Interviewer: The target is a bacterial DUF2267 domain-containing protein, and the binder is a small three-helix protein.
Target sequence: MDKLTFIKHVMEHANIQDQQAAERGVQIVFSLLSYRLTEEEQSDVAAQLSPDLKRMWNNRVWAANFYRLSGRRLKYRHLIELMSLVDNEIKREGLPINAEAITKAVFHVLKEHISQGESNDIALMLPGEIRDFYKAA
Starting binder sequence: QDDDDDVDALIAEFEALFAILEALDDIFDKEYEKFKDDPSEEHYEFLKQLFQQMIFIEEIMFDIFQEMRRENGDDDDDFDFFDFFERFFRRRR

Predicted structure:
Amino acid sequence: MDKLTFIKHVMEHANIQDQQAAERGVQIVFSLLSYRLTEEEQSDVAAQLSPDLKRMWNNRVWAANFYRLSGRRLKYRHLIELMSLVDNEIKREGLPINAEAITKAVFHVLKEHISQGESNDIALMLPGEIRDFYKAA
Amino acid sequence: QDDDDDVDALIAEFEALFAILEALDDIFDKEYEKFKDDPSEEHYEFLKQLFQQMIFIEEIMFDIFQEMRRENGDDDDDFDFFDFFERFFRRRR
């Protein structure tokens, strides 16, 4: 699945009309999701993505870069924390999108794009509340 | 000297904010446990706002960290600041 198709599927599931906003929303969710994964799992997911999506997967939002540089891992454990981080980045960029909607849509479309085995590996890396949200997406 | 005093002031500000962040994290954990037992939209919004304040404090701490790097003339973020941050940003469980 190429980047444009991925973005359009996300737009459909999240009811987003602005393609640039959806692309930024995908970037935000990718960055926060990948931060919870080991480097091995990050590489395994990246290997299943088209070149354009791989670039988005490997880019980081400001918050994730800060925590990586400071040695402090991003410490979201609960769904409300993940939603607050997504919402904060959305507000930082002034995007007209809903944090829960974009997160759910990105998880859904990503699971359609990657193998079931890789999707299961991602789920195992997520804390219980977020794992449940990811599986139900 | 003057440069050392400036860096010491930045370290003091960073440490003060870290203590506040730790206190907010403790409050968040306690309030989250209450929310699990008695959820409401008002309690949810309180937790969300509290966590957003924690994010804001972390952003200020990062700005201070970058200022400390500039004051030391360090364009390589090797041992001094990395070790400093690890003392205050070790994983919390």
């Amino acid at each position: 699945m190429d980047k444009l198709t991925f973005i359009k599927h996300v737009m459909e599931h999240a009811n987003i009309q602005d393609q640039q906003a959806a692309e930024r929303g995908v970037q935000i969710v990718f960055s926060l999701l990948s931060y919870r994964l080991t480097e091995e799992e990050q590489s395994d997911v990246a290997a299943q993505l088209s070149p354009d999506l791989k670039r988005m997967w490997n880019n980081r939002v400001w918050a994730a870069n800060f925590y990586r540089l400071s040695g402090r891992r991003l410490k979201y454990r609960h769904l409300i924390e993940l939603m607050s981080l997504v919402d904060n980045e959305i507000k930082r960029e002034g995007l007209p999108i809903n944090a829960e909607a974009i997160t759910k849509a990105v998880f859904h479309v990503l699971k359609e794009h990657i193998s079931q085995g890789e999707s299961n590996d991602i789920a195992l890396m997520l804390p219980g509340e977020i794992r449940d949200f990811y599986k139900a997406a | 000297q003057d440069d050392d005093d400036d860096v010491d002031a930045l370290i003091a500000e960073f440490e003060a904010l870290f203590a506040i962040l730790e206190a907010l994290d403790d409050i968040f954990d306690k309030e989250y446990e209450k929310f699990k037992d008695d959820p409401s939209e008002e309690h949810y919004e309180f937790l969300k706002q509290l966590f957003q304040q924690m994010i804001f404090i972390e952003e200020i701490m990062f700005d201070i960290f970058q200022e400390m790097r500039r004051e030391n003339g360090d364009d390589d973020d090797d041992f001094d600041f990395f070790d400093f941050f690890e003392r205050f940003f070790r994983r919390r469980r």

Designer: Everything here is computed, not measured: the structures are models, and each change in binding is a structure predictor's judgement of that variant's interface.

Interviewer: The first round carries two mutations on the binder's second helix, leucine 47 to valine and phenylalanine 62 to leucine. What happens?

Designer: Predicted affinity is essentially unchanged, so the starting design stays the reference. Leu47 packs against the target's Ile80, and the smaller Val47 hardly reaches it. Phe62 sits on the target's Phe66 and Leu69, while Leu62 settles on Trp62 and Phe66. My inference is that one greasy contact replaces another at position 62, offsetting the loss at 47.

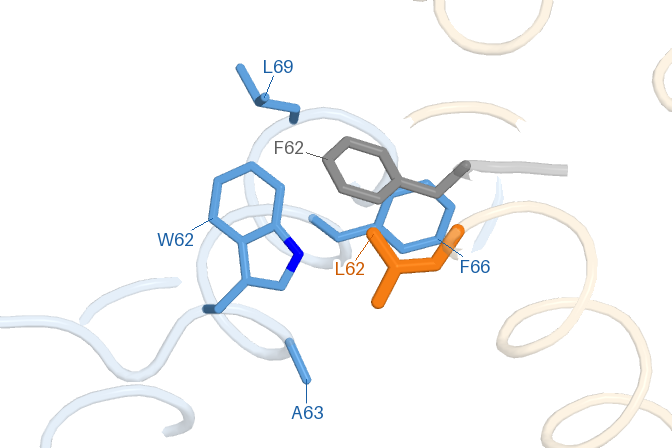
Phenylalanine 62 to leucine, with the old side chain in gray, the new one in orange and the target's Trp62, Ala63, Phe66 and Leu69 in blue. Dashes in these pictures mark polar contacts in a single prediction; some don't hold up in repeat predictions, and the text doesn't count them.

Interviewer: Next come tyrosine 44 to aspartate and glutamine 52 to glutamate on helix 2, with phenylalanine 85 to threonine on helix 3.

Designer: This variant is less likely to bind, by the model, and the reference stands. Tyr44 packs on the target's Ile80 and Phe85 on its Ser70; Gln52 has no lasting contact. The model no longer places the variant with confidence, so its new contacts can't be read. Probably the loss of two aromatic rings hurts, though the round doesn't separate the three.

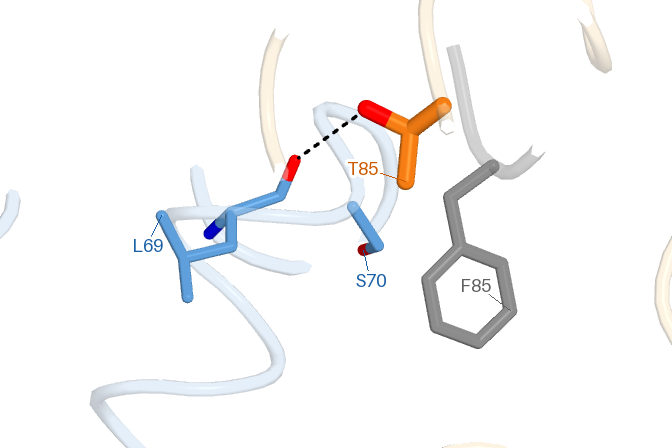
Phenylalanine 85 to threonine, near the target's Leu69 and Ser70.

Interviewer: Now aspartate 29 to glutamate on helix 1, with glutamate 59 to aspartate and phenylalanine 62 to leucine on helix 2.

Designer: Predicted affinity increases, and this becomes the new reference. Glu29 keeps the salt bridge that Asp29 makes with the target's Arg77, and adds a hydrogen bond to His78. Asp59 keeps the salt bridge to Arg92 but gives up packing on Trp62, which Leu62 now covers along with Ala63 and Phe66. The longer acid at 29 may simply reach further. Leu62 brought no gain in the first round, but that doesn't settle which mutation matters here.

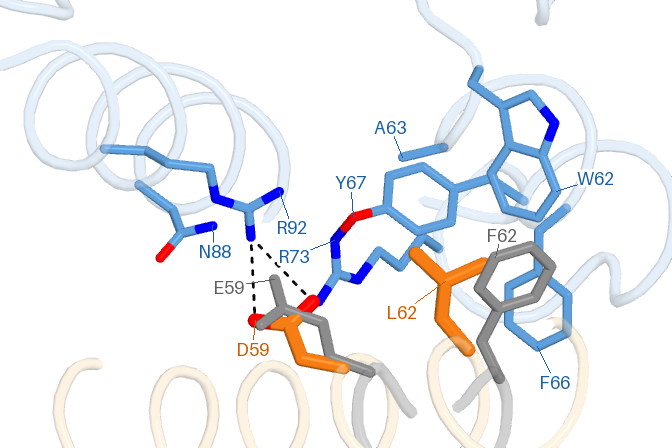
Phenylalanine 62 to leucine and glutamate 59 to aspartate, among the target's Trp62, Phe66 and Arg92.

Interviewer: On that reference, leucine 21 to histidine on helix 1, glutamate 58 to isoleucine on helix 2, and phenylalanine 82 to tyrosine on helix 3?

Designer: The model sees no real difference, so nothing is carried forward. His21 gains packing on the target's Leu74, where Leu21 has no steady contact. Ile58 trades a salt bridge with Arg73 for packing on Phe66 and Tyr67, and Tyr82 stays on Leu69 as Phe82 does. Meanwhile, the binder's Tyr32 and Leu47 lose their packing on Ile80, so gains and losses plausibly cancel.

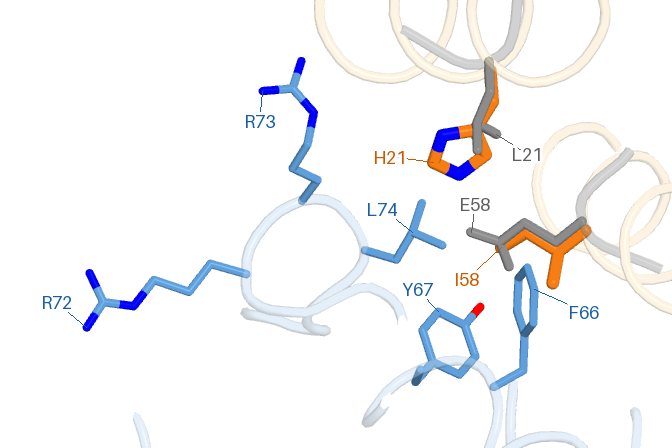
Glutamate 58 to isoleucine and leucine 21 to histidine, near the target's Phe66, Tyr67, Arg73 and Leu74.

Interviewer: Then glutamate 29 to threonine on helix 1, with phenylalanine 51 to methionine and methionine 54 to tyrosine on helix 2.

Designer: Together they are expected to hurt badly, and the reference holds. Glu29 bridges to the target's Arg77 and hydrogen-bonds to His78; Phe51 packs on Glu81, Ser84 and Leu85; Met54 touches nothing steadily. The variant has no reliable placement. Threonine carries no charge to pair with Arg77, which likely contributes.

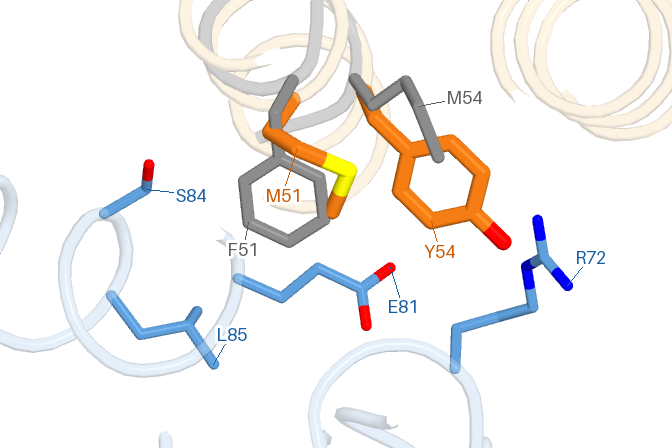
Phenylalanine 51 to methionine and methionine 54 to tyrosine, laid onto the earlier design's pose near the target's Glu81, Ser84 and Leu85.

Interviewer: What about leucine 21 to tyrosine and tyrosine 32 to asparagine on helix 1, plus aspartate 59 to glutamine on helix 2?

Designer: Predicted affinity drops sharply, and the reference is kept. Tyr32 packs on the target's His78 and Ile80 and hydrogen-bonds to Glu129, while Asp59 bridges to Arg92. Asparagine has no ring and glutamine no charge, so both anchors are probably weakened. Without a trustworthy pose, Tyr21 can't be judged here.

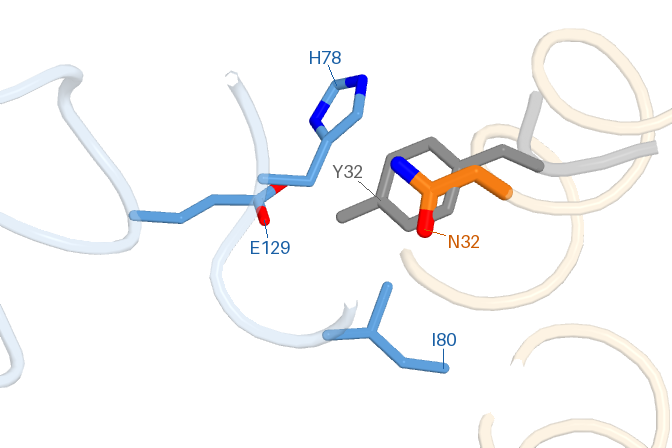
Tyrosine 32 to asparagine, near the target's His78, Ile80 and Glu129.

Interviewer: Tyrosine at 21 returns in the next round, with tyrosine 44 to histidine and methionine 61 to alanine, both on helix 2.

Designer: This one is much more likely to bind, by the model, and it becomes the reference. Tyr21 packs on the target's Phe66, Tyr67 and Leu74 and hydrogen-bonds to Tyr67. His44 still covers Ile80, and Ala61 rests on Phe66, which Met61 only grazes. The binder also shifts, giving its Glu15 a salt bridge with Arg73. Tyr21 adds the most new contact, but the round can't give it sole credit.

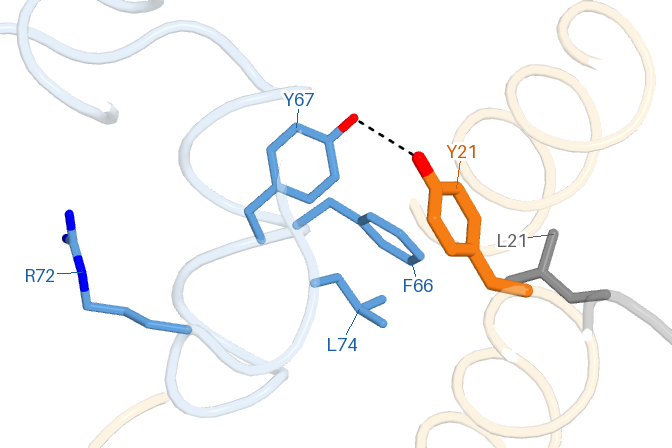
Leucine 21 to tyrosine, near the target's Phe66, Tyr67 and Leu74.

Interviewer: From there, glutamate 22 to isoleucine and glutamate 29 to proline on helix 1, and isoleucine 55 to phenylalanine on helix 2?

Designer: A large predicted loss, so the reference is unchanged. Glu22 bridges to the target's Arg73, Glu29 to Arg77, and Ile55 packs on Ser84, Leu85 and Asn88. The model finds no dependable pose. Two acids facing arginines are gone, and proline fits poorly inside a helix; either could explain the fall.

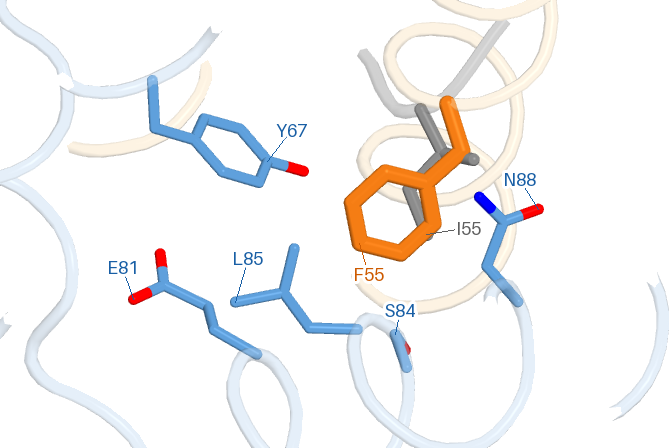
Isoleucine 55 to phenylalanine, near the target's Ser84, Leu85 and Asn88.

Interviewer: The same two regions again, more gently at one of them: glutamate 22 to aspartate, with isoleucine 55 to proline.

Designer: Binding is again predicted to be far weaker, and the reference remains. Asp22 keeps the charge but only brushes the target's Arg73 and Leu74, and Pro55 keeps Asn88 while losing Ser84 and Leu85. Tyr32 and Leu47 regain packing on Ile80, which evidently doesn't compensate. The shorter acid and the helix-breaking proline are both plausible causes.

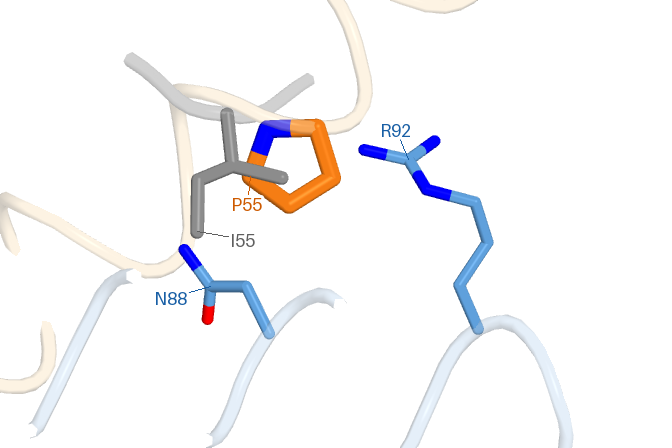
Isoleucine 55 to proline, with the old binder laid onto the new pose, near the target's Asn88 and Arg92.

Interviewer: Now three aromatic swaps: glutamate 29 to tyrosine and tyrosine 32 to phenylalanine on helix 1, and phenylalanine 51 to tyrosine on helix 2.

Designer: They are expected to hurt a great deal, and the reference survives. Tyr29 can't replace the charge that Glu29 offers Arg77, and Phe32 lacks the hydroxyl needed for a side-chain hydrogen bond to the target's Glu129. Phe51 had packed on Glu81, Ser84 and Leu85. The pose is too uncertain to say more, but lost polar partners are a reasonable suspicion.

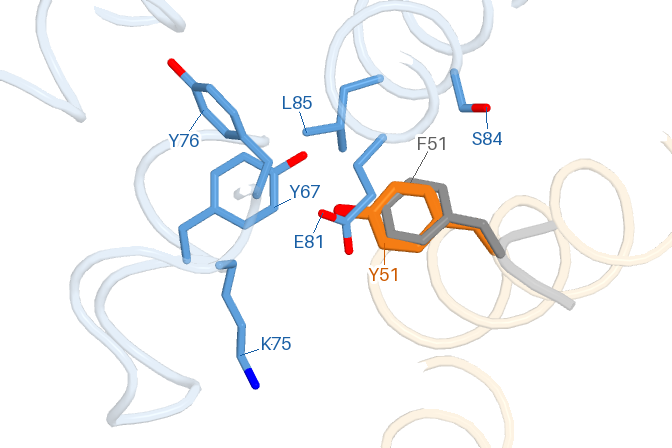
Phenylalanine 51 to tyrosine, near the target's Glu81, Ser84 and Leu85.

Interviewer: Next, phenylalanine 51 to histidine and leucine 62 to valine on helix 2, with phenylalanine 82 to leucine on helix 3.

Designer: By the model, this variant is far less likely to bind, so it is dropped. His51 keeps every contact of Phe51 and even gains a hydrogen bond to the target's Ser84. Val62 holds Trp62 but loses Arg92. The clearest damage is at 82, where Phe82 covers Trp62, Asn65 and Leu69 and Leu82 only skims Arg68. The smaller side chain probably leaves that patch uncovered.

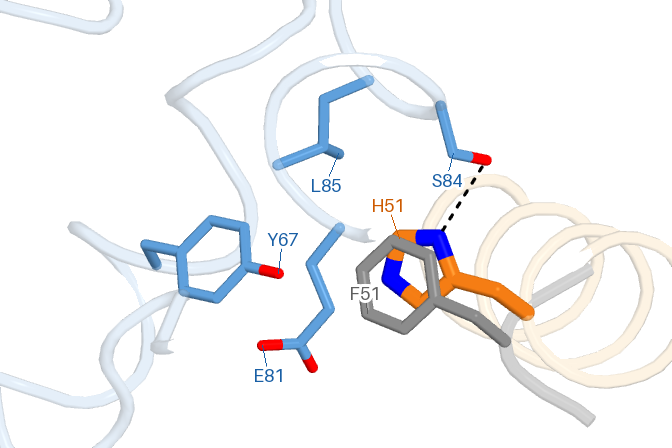
Phenylalanine 51 to histidine, near the target's Glu81, Ser84 and Leu85.

Interviewer: Would a charge do better at 51? This round has phenylalanine 51 to arginine, alanine 61 to leucine and phenylalanine 82 to isoleucine.

Designer: Predicted affinity decreases, though less steeply than in the previous round, and the reference stays put. Arg51 forms a salt bridge with the target's Glu81 but loses Leu85. Leu61 barely meets Phe66, and Ile82 keeps only Leu69. The binder shifts, and Phe14 comes off Trp62 and Leu69. It seems one new charge pair doesn't repay the lost packing.

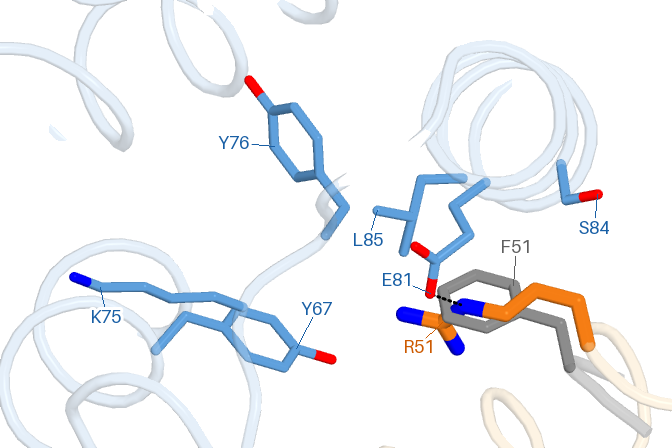
Phenylalanine 51 to arginine, near the target's Glu81, Ser84 and Leu85.

Interviewer: Alanine 61 to methionine, then, paired with phenylalanine 85 to tyrosine on helix 3.

Designer: The predicted drop is large, and the reference holds. Ala61 packs on the target's Phe66 and Phe85 on its Leu69; neither replacement keeps a steady contact. The pose moves, and Phe14 and Glu15 lose their partners too. Bulk at 61 may push the helix away, but the round doesn't isolate it from the added hydroxyl at 85.

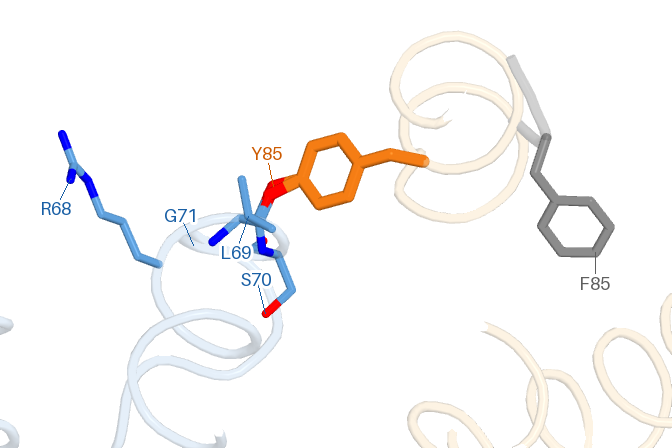
Phenylalanine 85 to tyrosine, with the old binder laid onto the new pose, near the target's Arg68, Leu69 and Ser70.

Interviewer: And phenylalanine 14 to histidine on helix 1, with glutamine 52 to asparagine on helix 2?

Designer: That pair is expected to hurt severely, so neither is adopted. Phe14 packs on the target's Trp62 and Leu69, and His14 holds nothing steadily. Asn52 does gain a hydrogen bond to Asn88. Histidine is more polar than phenylalanine, so it probably suits this greasy patch less well.

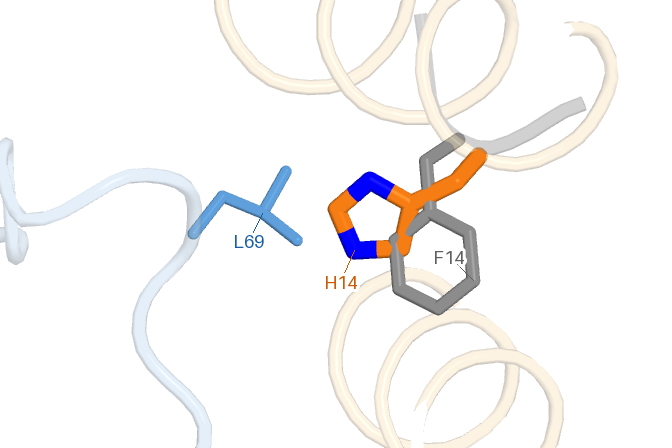
Phenylalanine 14 to histidine, with the old binder laid onto the new pose, near the target's Leu69.

Interviewer: Two phenylalanines on helix 2 follow: lysine 48 to phenylalanine and isoleucine 57 to phenylalanine.

Designer: Predicted affinity falls steeply, and the reference is untouched. Lys48 packs on the target's Ile80, and Ile57 only grazes Phe66. The variant has no confident placement, and the earlier contacts don't explain so large a loss. Extra bulk that doesn't fit is one possibility.

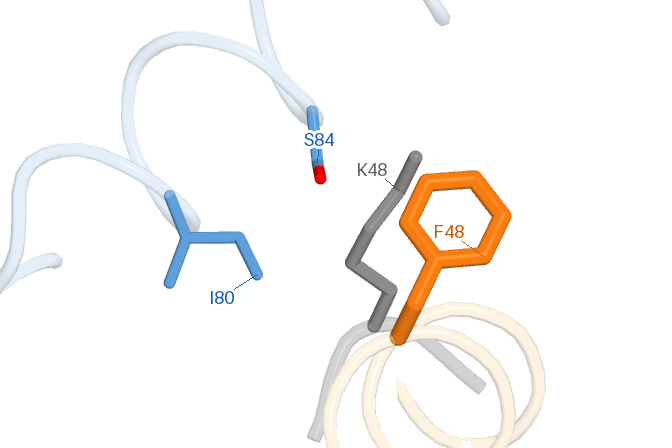
Lysine 48 to phenylalanine, near the target's Ile80 and Ser84.

Interviewer: Now phenylalanine 14 to methionine, with phenylalanine 82 to leucine and glutamate 86 to serine on helix 3.

Designer: The model rates this less likely to bind, and the reference stays. Met14 and Leu82 both keep only faint contact with the target's Leu69 and lose Trp62. Ser86 drops the salt bridge that Glu86 makes with Arg68. Less aromatic cover and a missing charge fit the result, without showing which weighs more.

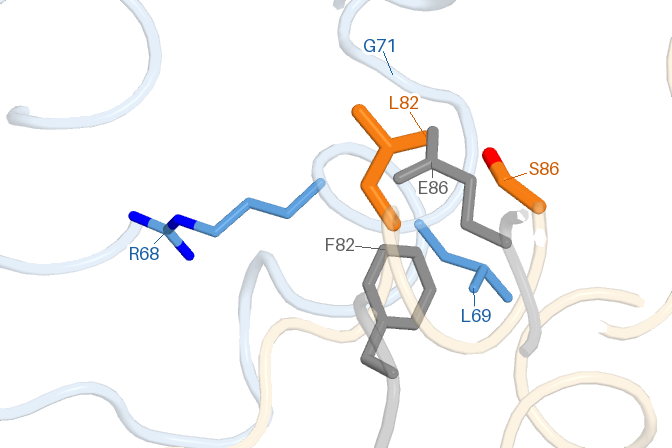
Phenylalanine 82 to leucine and glutamate 86 to serine, with the old binder laid onto the new pose, near the target's Arg68 and Leu69.

Interviewer: Back to helix 2 for isoleucine 57 to leucine and glutamate 58 to leucine.

Designer: Binding is predicted to improve, and this variant becomes the reference. Glu58 packs on the target's Phe66 and hydrogen-bonds to Tyr67. Leu58 gives up that bond but spreads over Trp62, Ala63 and Phe66, while the backbone hydrogen bond to Trp62 remains. Leu57 has no steady contact. A greasy side chain likely suits this greasy surface better than an acid.

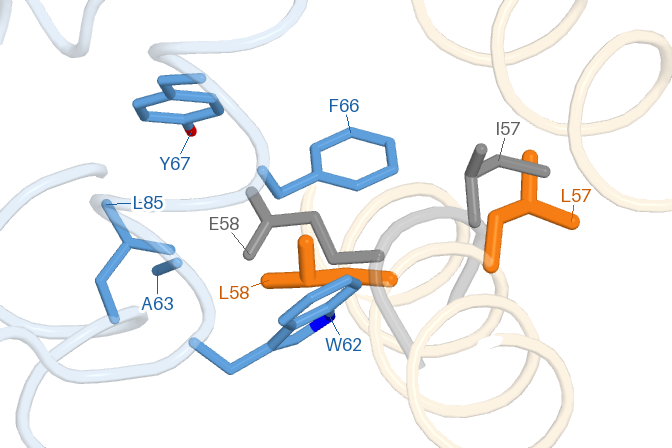
Glutamate 58 to leucine and isoleucine 57 to leucine, near the target's Trp62, Ala63 and Phe66.

Interviewer: Finally for helix 1, tyrosine 21 to phenylalanine, joined by lysine 48 to phenylalanine and aspartate 59 to phenylalanine on helix 2.

Designer: This is much less likely to bind, by the model, so the reference is retained. Phe21 cannot make the side-chain hydrogen bond that Tyr21 makes to the target's Tyr67, and Phe59 cannot form Asp59's salt bridge with Arg92. The pose is unreliable, but losing both polar links is a likely part of it.

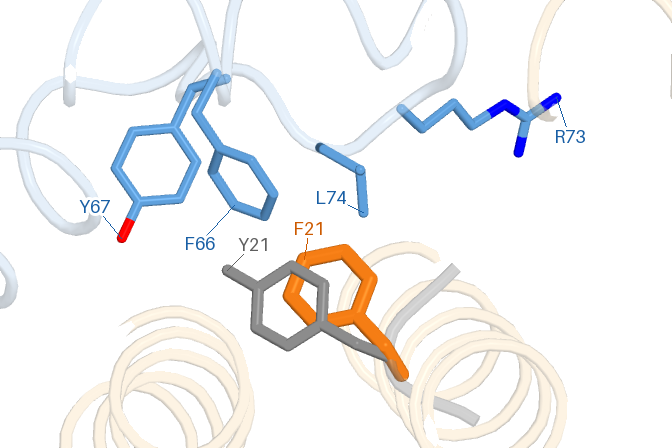
Tyrosine 21 to phenylalanine, near the target's Phe66, Tyr67 and Leu74.

Interviewer: Which design stands at the end?

Designer: The one with leucines at 57 and 58, which the model rates far more likely to bind than the start.
Final binder sequence: QDDDDDVDALIAEFEALFAIYEALDDIFEKEYEKFKDDPSEEHHEFLKQLFQQMIFLLDIALDIFQEMRRENGDDDDDFDFFDFFERFFRRRR

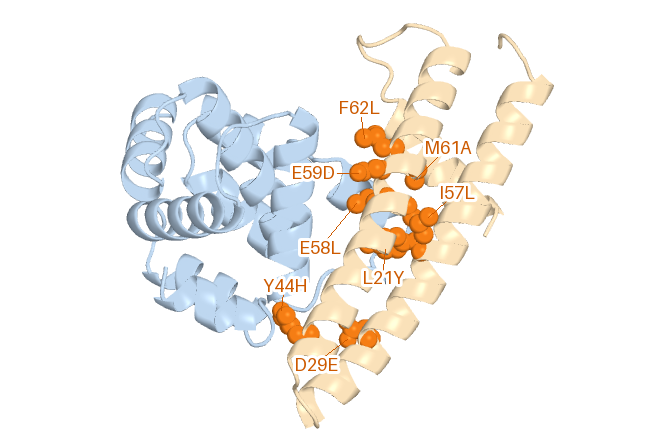
The whole final complex, with the target in pale blue, the binder in pale orange and the side chains that differ from the start as orange spheres.

Interviewer: So what does this target want from a binder?

Designer: The predictions favor a greasy, largely aromatic surface over the target's Trp62, Phe66 and Leu69. Phe14, Phe82 and Phe85 supply much of it, and smaller or more polar replacements mostly accompany losses, although tyrosine at 82 is tolerated. Leucine suits 58 and 62, and small alanine suits 61.

Around that surface, the target's arginines favor acids: Glu22 for Arg73, Glu29 for Arg77, Asp59 for Arg92 and Glu86 for Arg68. Length seems to matter at 22 and 29. Tyr21 and Tyr32 appear to need both ring and hydroxyl. Towards the target's Ile80 and Leu85, the predictions favor keeping Lys48, Phe51 and Ile55, while position 44 accepts histidine but fares poorly with aspartate.

What to avoid is proline within the helices, uncharged side chains opposite the arginines, and extra bulk at 48 or 61. Mutations always came in groups, so each of these is a leaning rather than a proven rule.